# Fitting a nanobody to a Sphingobium NIPSNAP domain

A single tryptophan sits in a loop at the edge of this binding site, beside a stretch of greasy helix and strand dotted with a few polar side chains. It belongs to the target, a NIPSNAP domain-containing protein from Sphingobium, which was paired here with a 119-residue nanobody. Nothing was tested at the bench: the structures and all changes in binding are a model's predictions.

Target sequence: MSVYLQATLELDYETLPVFLNIVPDMKRIAESAGWEMIAGLVTKIGRANTVIHLWKLPDMNAFDTGIQAMAAAPEAGRIYQELCKSGAKETLIFADAAPYSPSR

Starting nanobody: QVQLQESGGGLVQSGGSLRLSCAASRNDVLIPKWGWYRQAPGNQRELVASITLGGTTNYVDSVKGRFTISRDIAENTVYLQMNSLNPEDTAVYYCKGEIYRFFLVPPYWGKGTQVTVSS

Predicted structure:
């Protein structure tokens, strides 16, 4: 049963470009684990320098697969260190689709 | 700064039961995977049981059918129900939490709780 994962990252002016530069690598790794990015959003109005990624996972086990794929990736250490230095705050929400949600 | 704290250890007679708990010091961190490990004197630390966020569990053969790992997501707590205990289960039991940060899950360990099973 599919599950949806929302990742919200609160960054600042200095760290947002750094994060956006690493996202293509993280996305490729997540996709190798069966994650599908439904939306990648950056604040237009509201809390500045905030990124929202909405993912569709085939099941909760795909989350574990994605973590394992990230840990095995040659770029894992660099990505982790850059994010830790960024001061980013990340919030995850796992959710089911609401009955009124579009099919995609 | 997340700290893990075990509780529920003690002395129990063979055939008895104990329930171990391990709580994270914060509820605002995600711990996708918990594990219980044990170490008897003179031995290496060994995995006893693990549980993932998706509910997948693993057990070492020697405890399968006797031990049950479970978790409370809201309380950020993991449990180990230990039934039909025997003296070879005597060990210090440690919890391990793999705490999510930025797509990785660095491990954190508790300080351990003693379980002693008398014959």
């Amino acid at each position: 049963m599919s599950v949806y994962l929302q990742a919200t990252l609160e960054l600042d002016y200095e760290t947002l470009p750094v994060f956006l530069n690493i996202v293509p690598d993280m996305k490729r790794i997540a996709e190798s684990a069966g994650w599908e990015m439904i939306a990648g959003l950056v604040t237009k109005i509201g809390r500045a320098n905030t990124v929202i990624h909405l993912w569709k996972l085939p099941d909760m086990n795909a989350f574990d697969t994605g973590i394992q794929a990230m840990a095995a990736a040659p770029e894992a250490g660099r990505i982790y260190q850059e994010l830790c230095k960024s001061g980013a705050k990340e919030t995850l929400i796992f959710a089911d689709a609401a009955p009124y949600s579009p099919s995609r | 700064q997340v700290q893990l704290q075990e509780s529920g250890g003690g002395l129990v007679q063979s055939g008895g039961s104990l329930r171990l708990s391990c709580a994270a010091s914060r509820n605002d961190v995600l711990i996708p995977k918990w594990g219980w490990y044990r170490q008897a004197p003179g031995n290496q630390r060994e995995l006893v049981a693990s549980i993932t966020l998706g509910g997948t569990t693993n057990y070492v053969d020697s405890v399968k059918g006797r031990f049950t790992i479970s978790r409370d997501i809201a309380e950020n707590t993991v449990y180990l129900q230990m039934n039909s205990l025997n003296p070879e289960d005597t060990a210090v039991y440690y919890c391990k939490g793999e705490i999510y940060r930025f797509f990785l899950v660095p491990p954190y360990w508790g300080k351990g709780t003693q379980v002693t099973v008398s014959s």

Residues are numbered sequentially along each chain, without an antibody scheme. The tryptophan is the target's W35, and the nanobody reached it with F103 of CDR3, while CDR1 and CDR2 lay around the target's F63. A script chose the swaps, all in the nanobody, and applied each set to the current lead.

## CDR3 and the helical face

The first candidate combined G54->H in CDR2 with F103->R and V105->Y in CDR3, and predicted affinity fell sharply. No reliable pose emerged. F103 had nestled among the target's M26, A30, W35, I67 and M70, probably a poor home for a charge, though the other swaps may have contributed.

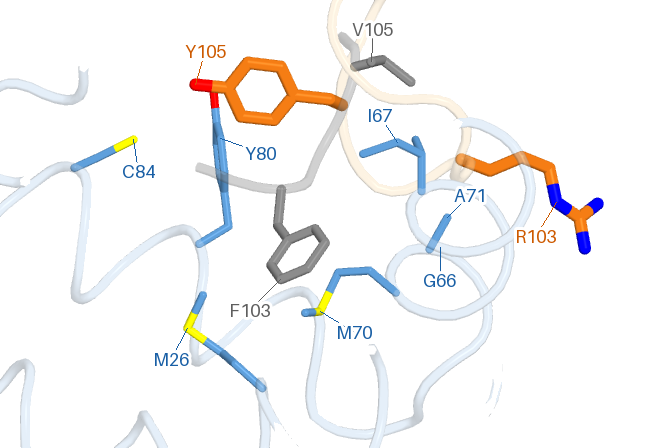
F103->R and V105->Y laid onto the earlier pose near target M26, I67 and M70, with old side chains gray, new ones orange and target residues blue. In every panel, a dashed line is a polar contact in that particular model; the text counts only contacts that most of the models share.

T56->R in CDR2 with Y100->W in CDR3 was predicted to strengthen binding, and became the current lead. W100 kept the tyrosine's contacts with the target's F63, I67, E90 and L92, including a hydrogen bond to E90. R56 gave up threonine's hydrogen bond to target N61, while the nanobody's P32 gained contact with I67. These small shifts do not clearly explain the gain.

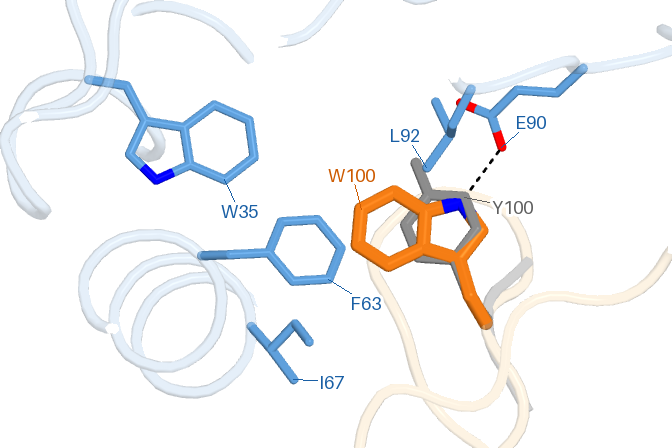
Y100->W beside target F63, I67, E90 and L92.

Pairing R56->F with L104->H ranked far lower and left the binding mode uncertain. R56 had only grazed the target's N61, but L104 had rested against its M70, A71 and Y80, a largely nonpolar patch that may suit histidine poorly.

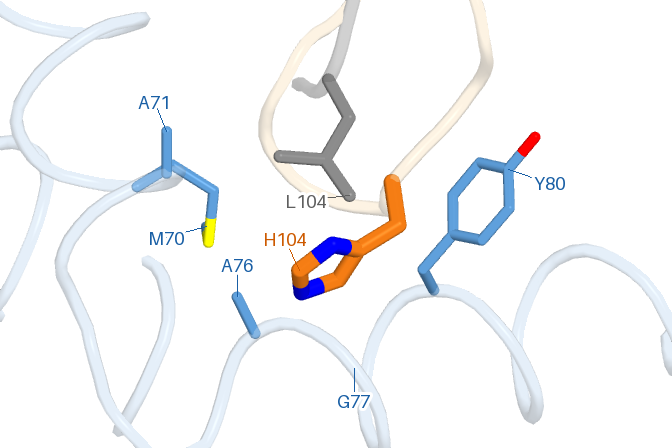
L104->H laid onto the earlier pose near target M70, A71 and Y80.

With P32->A in CDR1 and V105->T and P106->Q in CDR3, predicted affinity rose, and all three were carried forward. A32 touched the target's F63 and I67 more lightly than proline had, and T105 held valine's place against I67. Q106 turned a glancing contact with target Y80 into a hydrogen bond, one possible source of the gain.

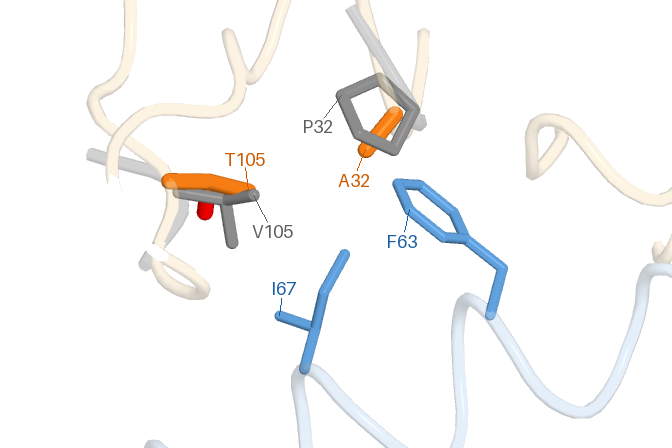
P32->A and V105->T beside target F63 and I67.

## CDR1 and the strand surface

The combination of L30->Y, T52->A and R101->T was computed to be strongly unfavorable. In CDR1, Y30 left the target's F63 and F94 to lie against L92 and hydrogen-bond to its backbone. A52 nearly lost touch with target D64, while T101 stayed on Y80. The nanobody's F103 also slipped away from A30, W35 and G66 toward F19, suggesting a disturbed fit that the new bond could not offset.

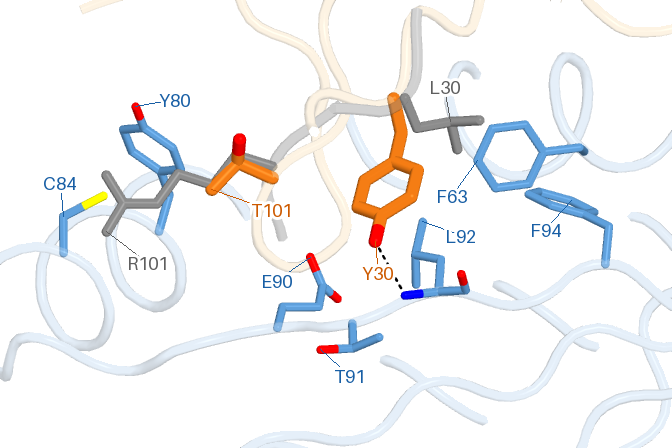
L30->Y and R101->T with target F63, Y80, L92 and F94.

L30->S together with G54->I was expected to reduce affinity greatly, and the model could not place the nanobody with confidence. Serine offers little to the target's F63 and F94 rings, where leucine had sat, and isoleucine may have crowded the spot where glycine skimmed M60.

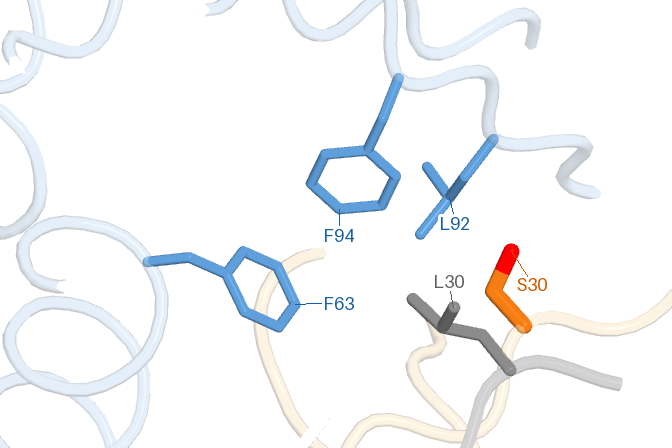
L30->S near target F63, L92 and F94.

## Around W35 and D64

A candidate carrying R56->Q, F103->L and L104->F ranked lower. Q56 brushed the target's N61 much as arginine had. L103 kept most of phenylalanine's neighbours but lost target I67, and F104 traded A71 for A76, I79 and L83. Meanwhile the nanobody's F102 came off Y80 and C84, so the larger ring may have spread at its neighbour's expense.

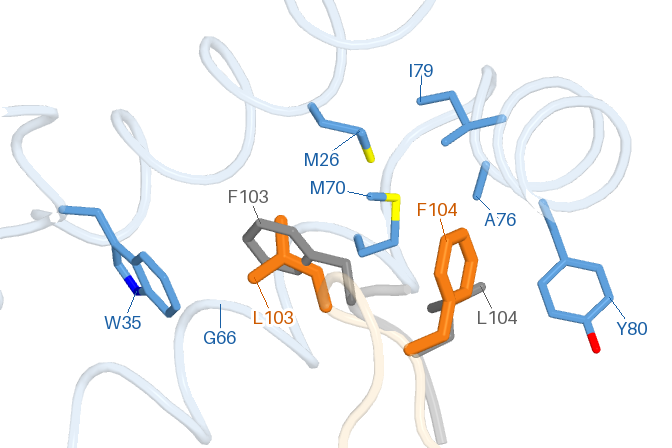
F103->L and L104->F among target W35, M70, I79 and Y80.

T52->H, W100->Y and F103->M were together expected to enhance affinity, giving a new current lead. H52 added a hydrogen bond to the target's D64, and the nanobody's R56 formed a salt bridge with the same aspartate. Flexible M103 gave up I67 but reached M26, while staying against A30, W35, G66 and M70. The restored Y100 lacked the hydrogen bond to E90, and Q106 lost its bond to Y80. Better pairing with D64 plausibly outweighed those losses, though no swap was tested alone.

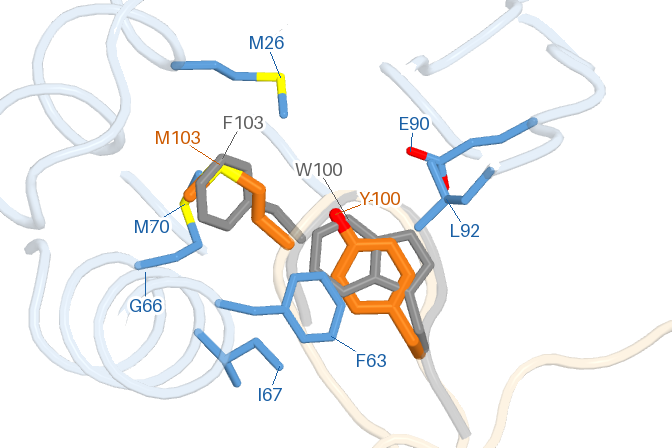
F103->M and W100->Y with target M26, F63, I67, M70 and E90.

## The F63 patch and its neighbours

Predicted affinity dropped steeply with L30->Y and Y100->R, and no dependable complex was found. L30 had leaned on the target's F94, and Y100 had covered F63, I67 and L92. Despite the nearby E90, that surface probably prefers a ring to a charge.

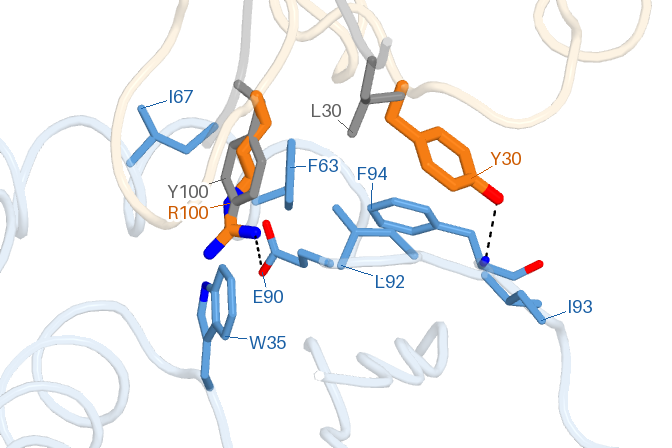
Y100->R and L30->Y near target F63, I67, E90 and F94.

Two CDR2 swaps, L53->P and R56->Y, were predicted to weaken binding severely, again without a trustworthy pose. L53 had fitted against the target's M60, F63 and F94, and proline is shorter and constrains the backbone. R56 had been hydrogen-bonded to N61 and paired with D64, whose charge tyrosine cannot match.

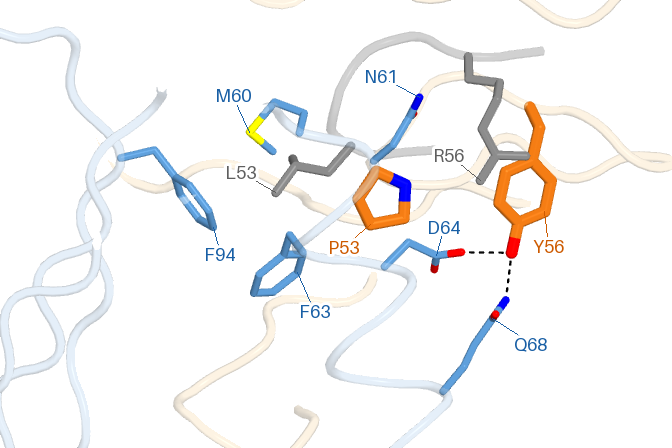
L53->P and R56->Y near target M60, N61, F63 and D64.

The set L53->G, F102->L and L104->Y also ranked far lower, with its placement unresolved. Glycine removed the side chain facing the target's M60, F63 and F94. Leucine replaced a ring that had spanned Y80, L83, C84, A88 and E90, and tyrosine added bulk beside M70. Any of these could have unseated the nanobody.

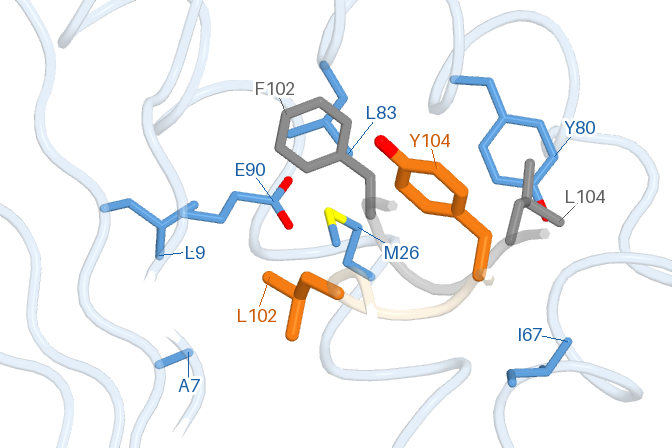
F102->L and L104->Y near target Y80, L83 and E90.

For L30->I, A32->G and L104->F, the computed effect was highly unfavorable. Neither new CDR1 residue kept a stable hold on the target, and F104 again left A71 for I79 and L83. The nanobody's F102 shifted from Y80 toward target L5 and A7, while Y100 lost L92 and hydrogen-bonded to D64. The interface appeared to have slid.

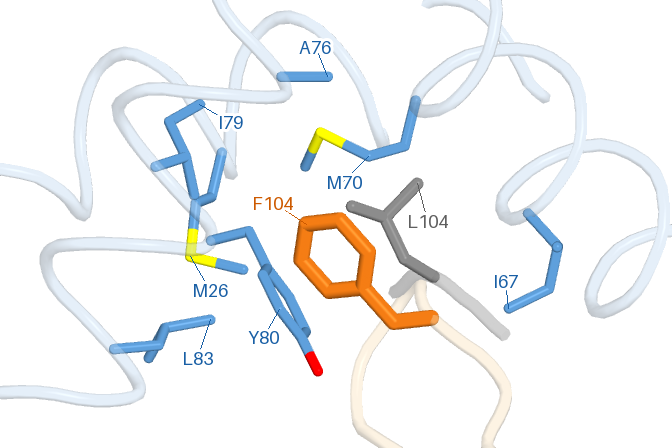
L104->F among target M70, I79, Y80 and L83.

Predicted affinity fell when L30->Y, L53->I and R56->H were combined. Y30 once more bonded to the backbone of target L92 at the cost of F94. I53 retained only F63, and H56 had no lasting contact in place of arginine's links to N61 and D64. The loss at position 53 suggests that branching matters even between isomers.

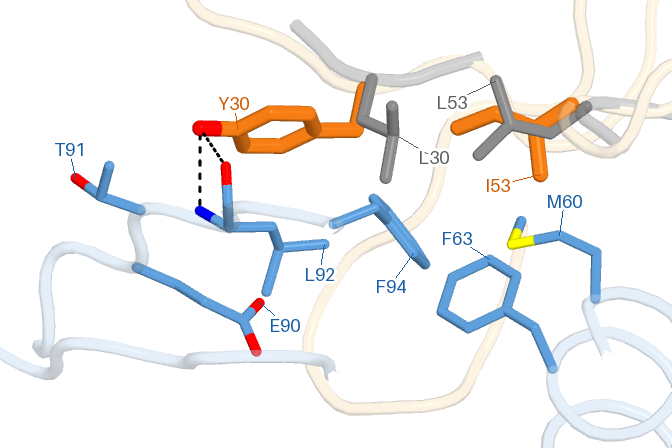
L30->Y and L53->I with target M60, F63, L92 and F94.

## The core of CDR3

Y100->H with F102->R was predicted to weaken binding drastically, and yielded no credible pose. Y100 had lain across the target's F63, I67 and L92, and F102 against L83 and C84, with its backbone hydrogen-bonded to E90. More polar replacements probably served both greasy surfaces badly.

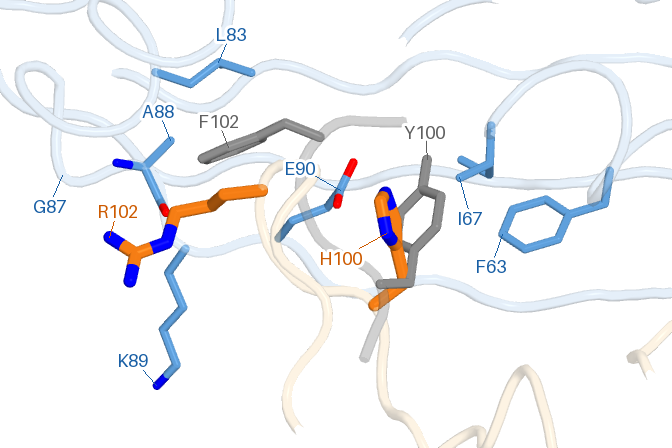
F102->R and Y100->H near target F63, I67, L83 and E90.

The candidate with H52->R, Y100->N and M103->L ranked much lower. R52 made a salt bridge with the target's D64, but the nanobody's R56 lost its own, along with its bond to N61. N100 merely grazed I67 and E90, and L103 kept only M70. A substitute charge pair apparently could not cover so much lost packing.

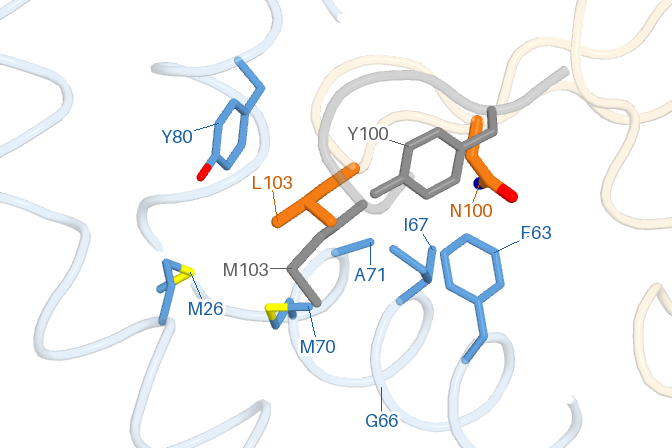
M103->L and Y100->N with target M26, F63, I67 and M70.

M103->F alongside L104->A was expected to reduce affinity. F103 still sat against the target's W35, exchanging M26 for I29, but A104 lost M70 and A71 and held only Y80. The nanobody's Y100 regained its hydrogen bond to E90, while R56 lost the one to N61. Since phenylalanine had served in earlier leads, the shortened side chain at 104 is the likelier cause.

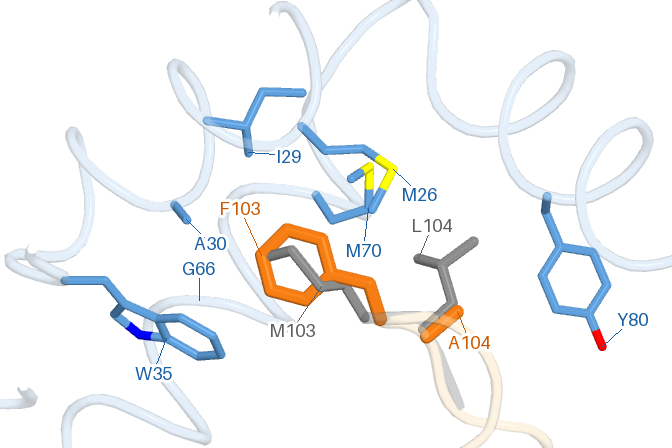
M103->F and L104->A among target I29, W35, M70 and Y80.

## What this target wants

The best design was the lead produced by T52->H, W100->Y and F103->M. It ranked far higher than the start, with a confidently predicted interface, and differed from it by P32->A, T52->H, T56->R, F103->M, V105->T and P106->Q.

Final nanobody: QVQLQESGGGLVQSGGSLRLSCAASRNDVLIAKWGWYRQAPGNQRELVASIHLGGRTNYVDSVKGRFTISRDIAENTVYLQMNSLNPEDTAVYYCKGEIYRFMLTQPYWGKGTQVTVSS

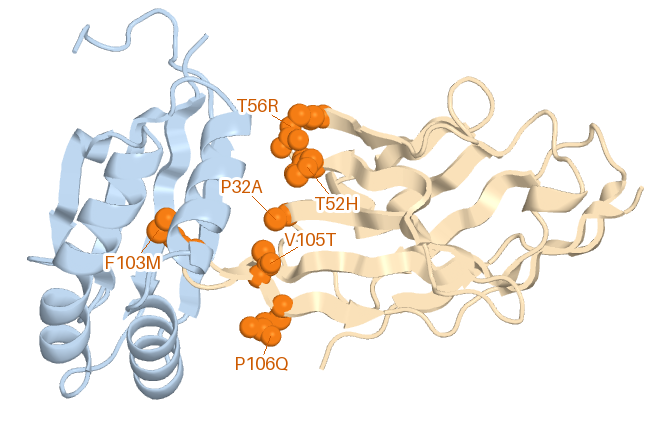
The final complex, with the target pale blue, the nanobody pale orange and side chains that differ from the start as orange spheres.

The predictions favor a hydrophobic CDR3 core: tyrosine or tryptophan at 100 over the target's F63, I67 and L92, phenylalanine at 102 against L83 and C84, methionine or phenylalanine at 103 beside W35, and leucine at 104 between M70 and Y80. They also favor leucines at 30 and 53 near the target's F94, and a polar rim where the nanobody's H52 and R56 engage D64 and N61.

Swaps always came in groups, so each preference is an inference. On that basis, the predictions argue against charged or small polar side chains in the CDR3 core, against resizing or rebranching the three leucines, and against buying a new hydrogen bond with lost hydrophobic contact.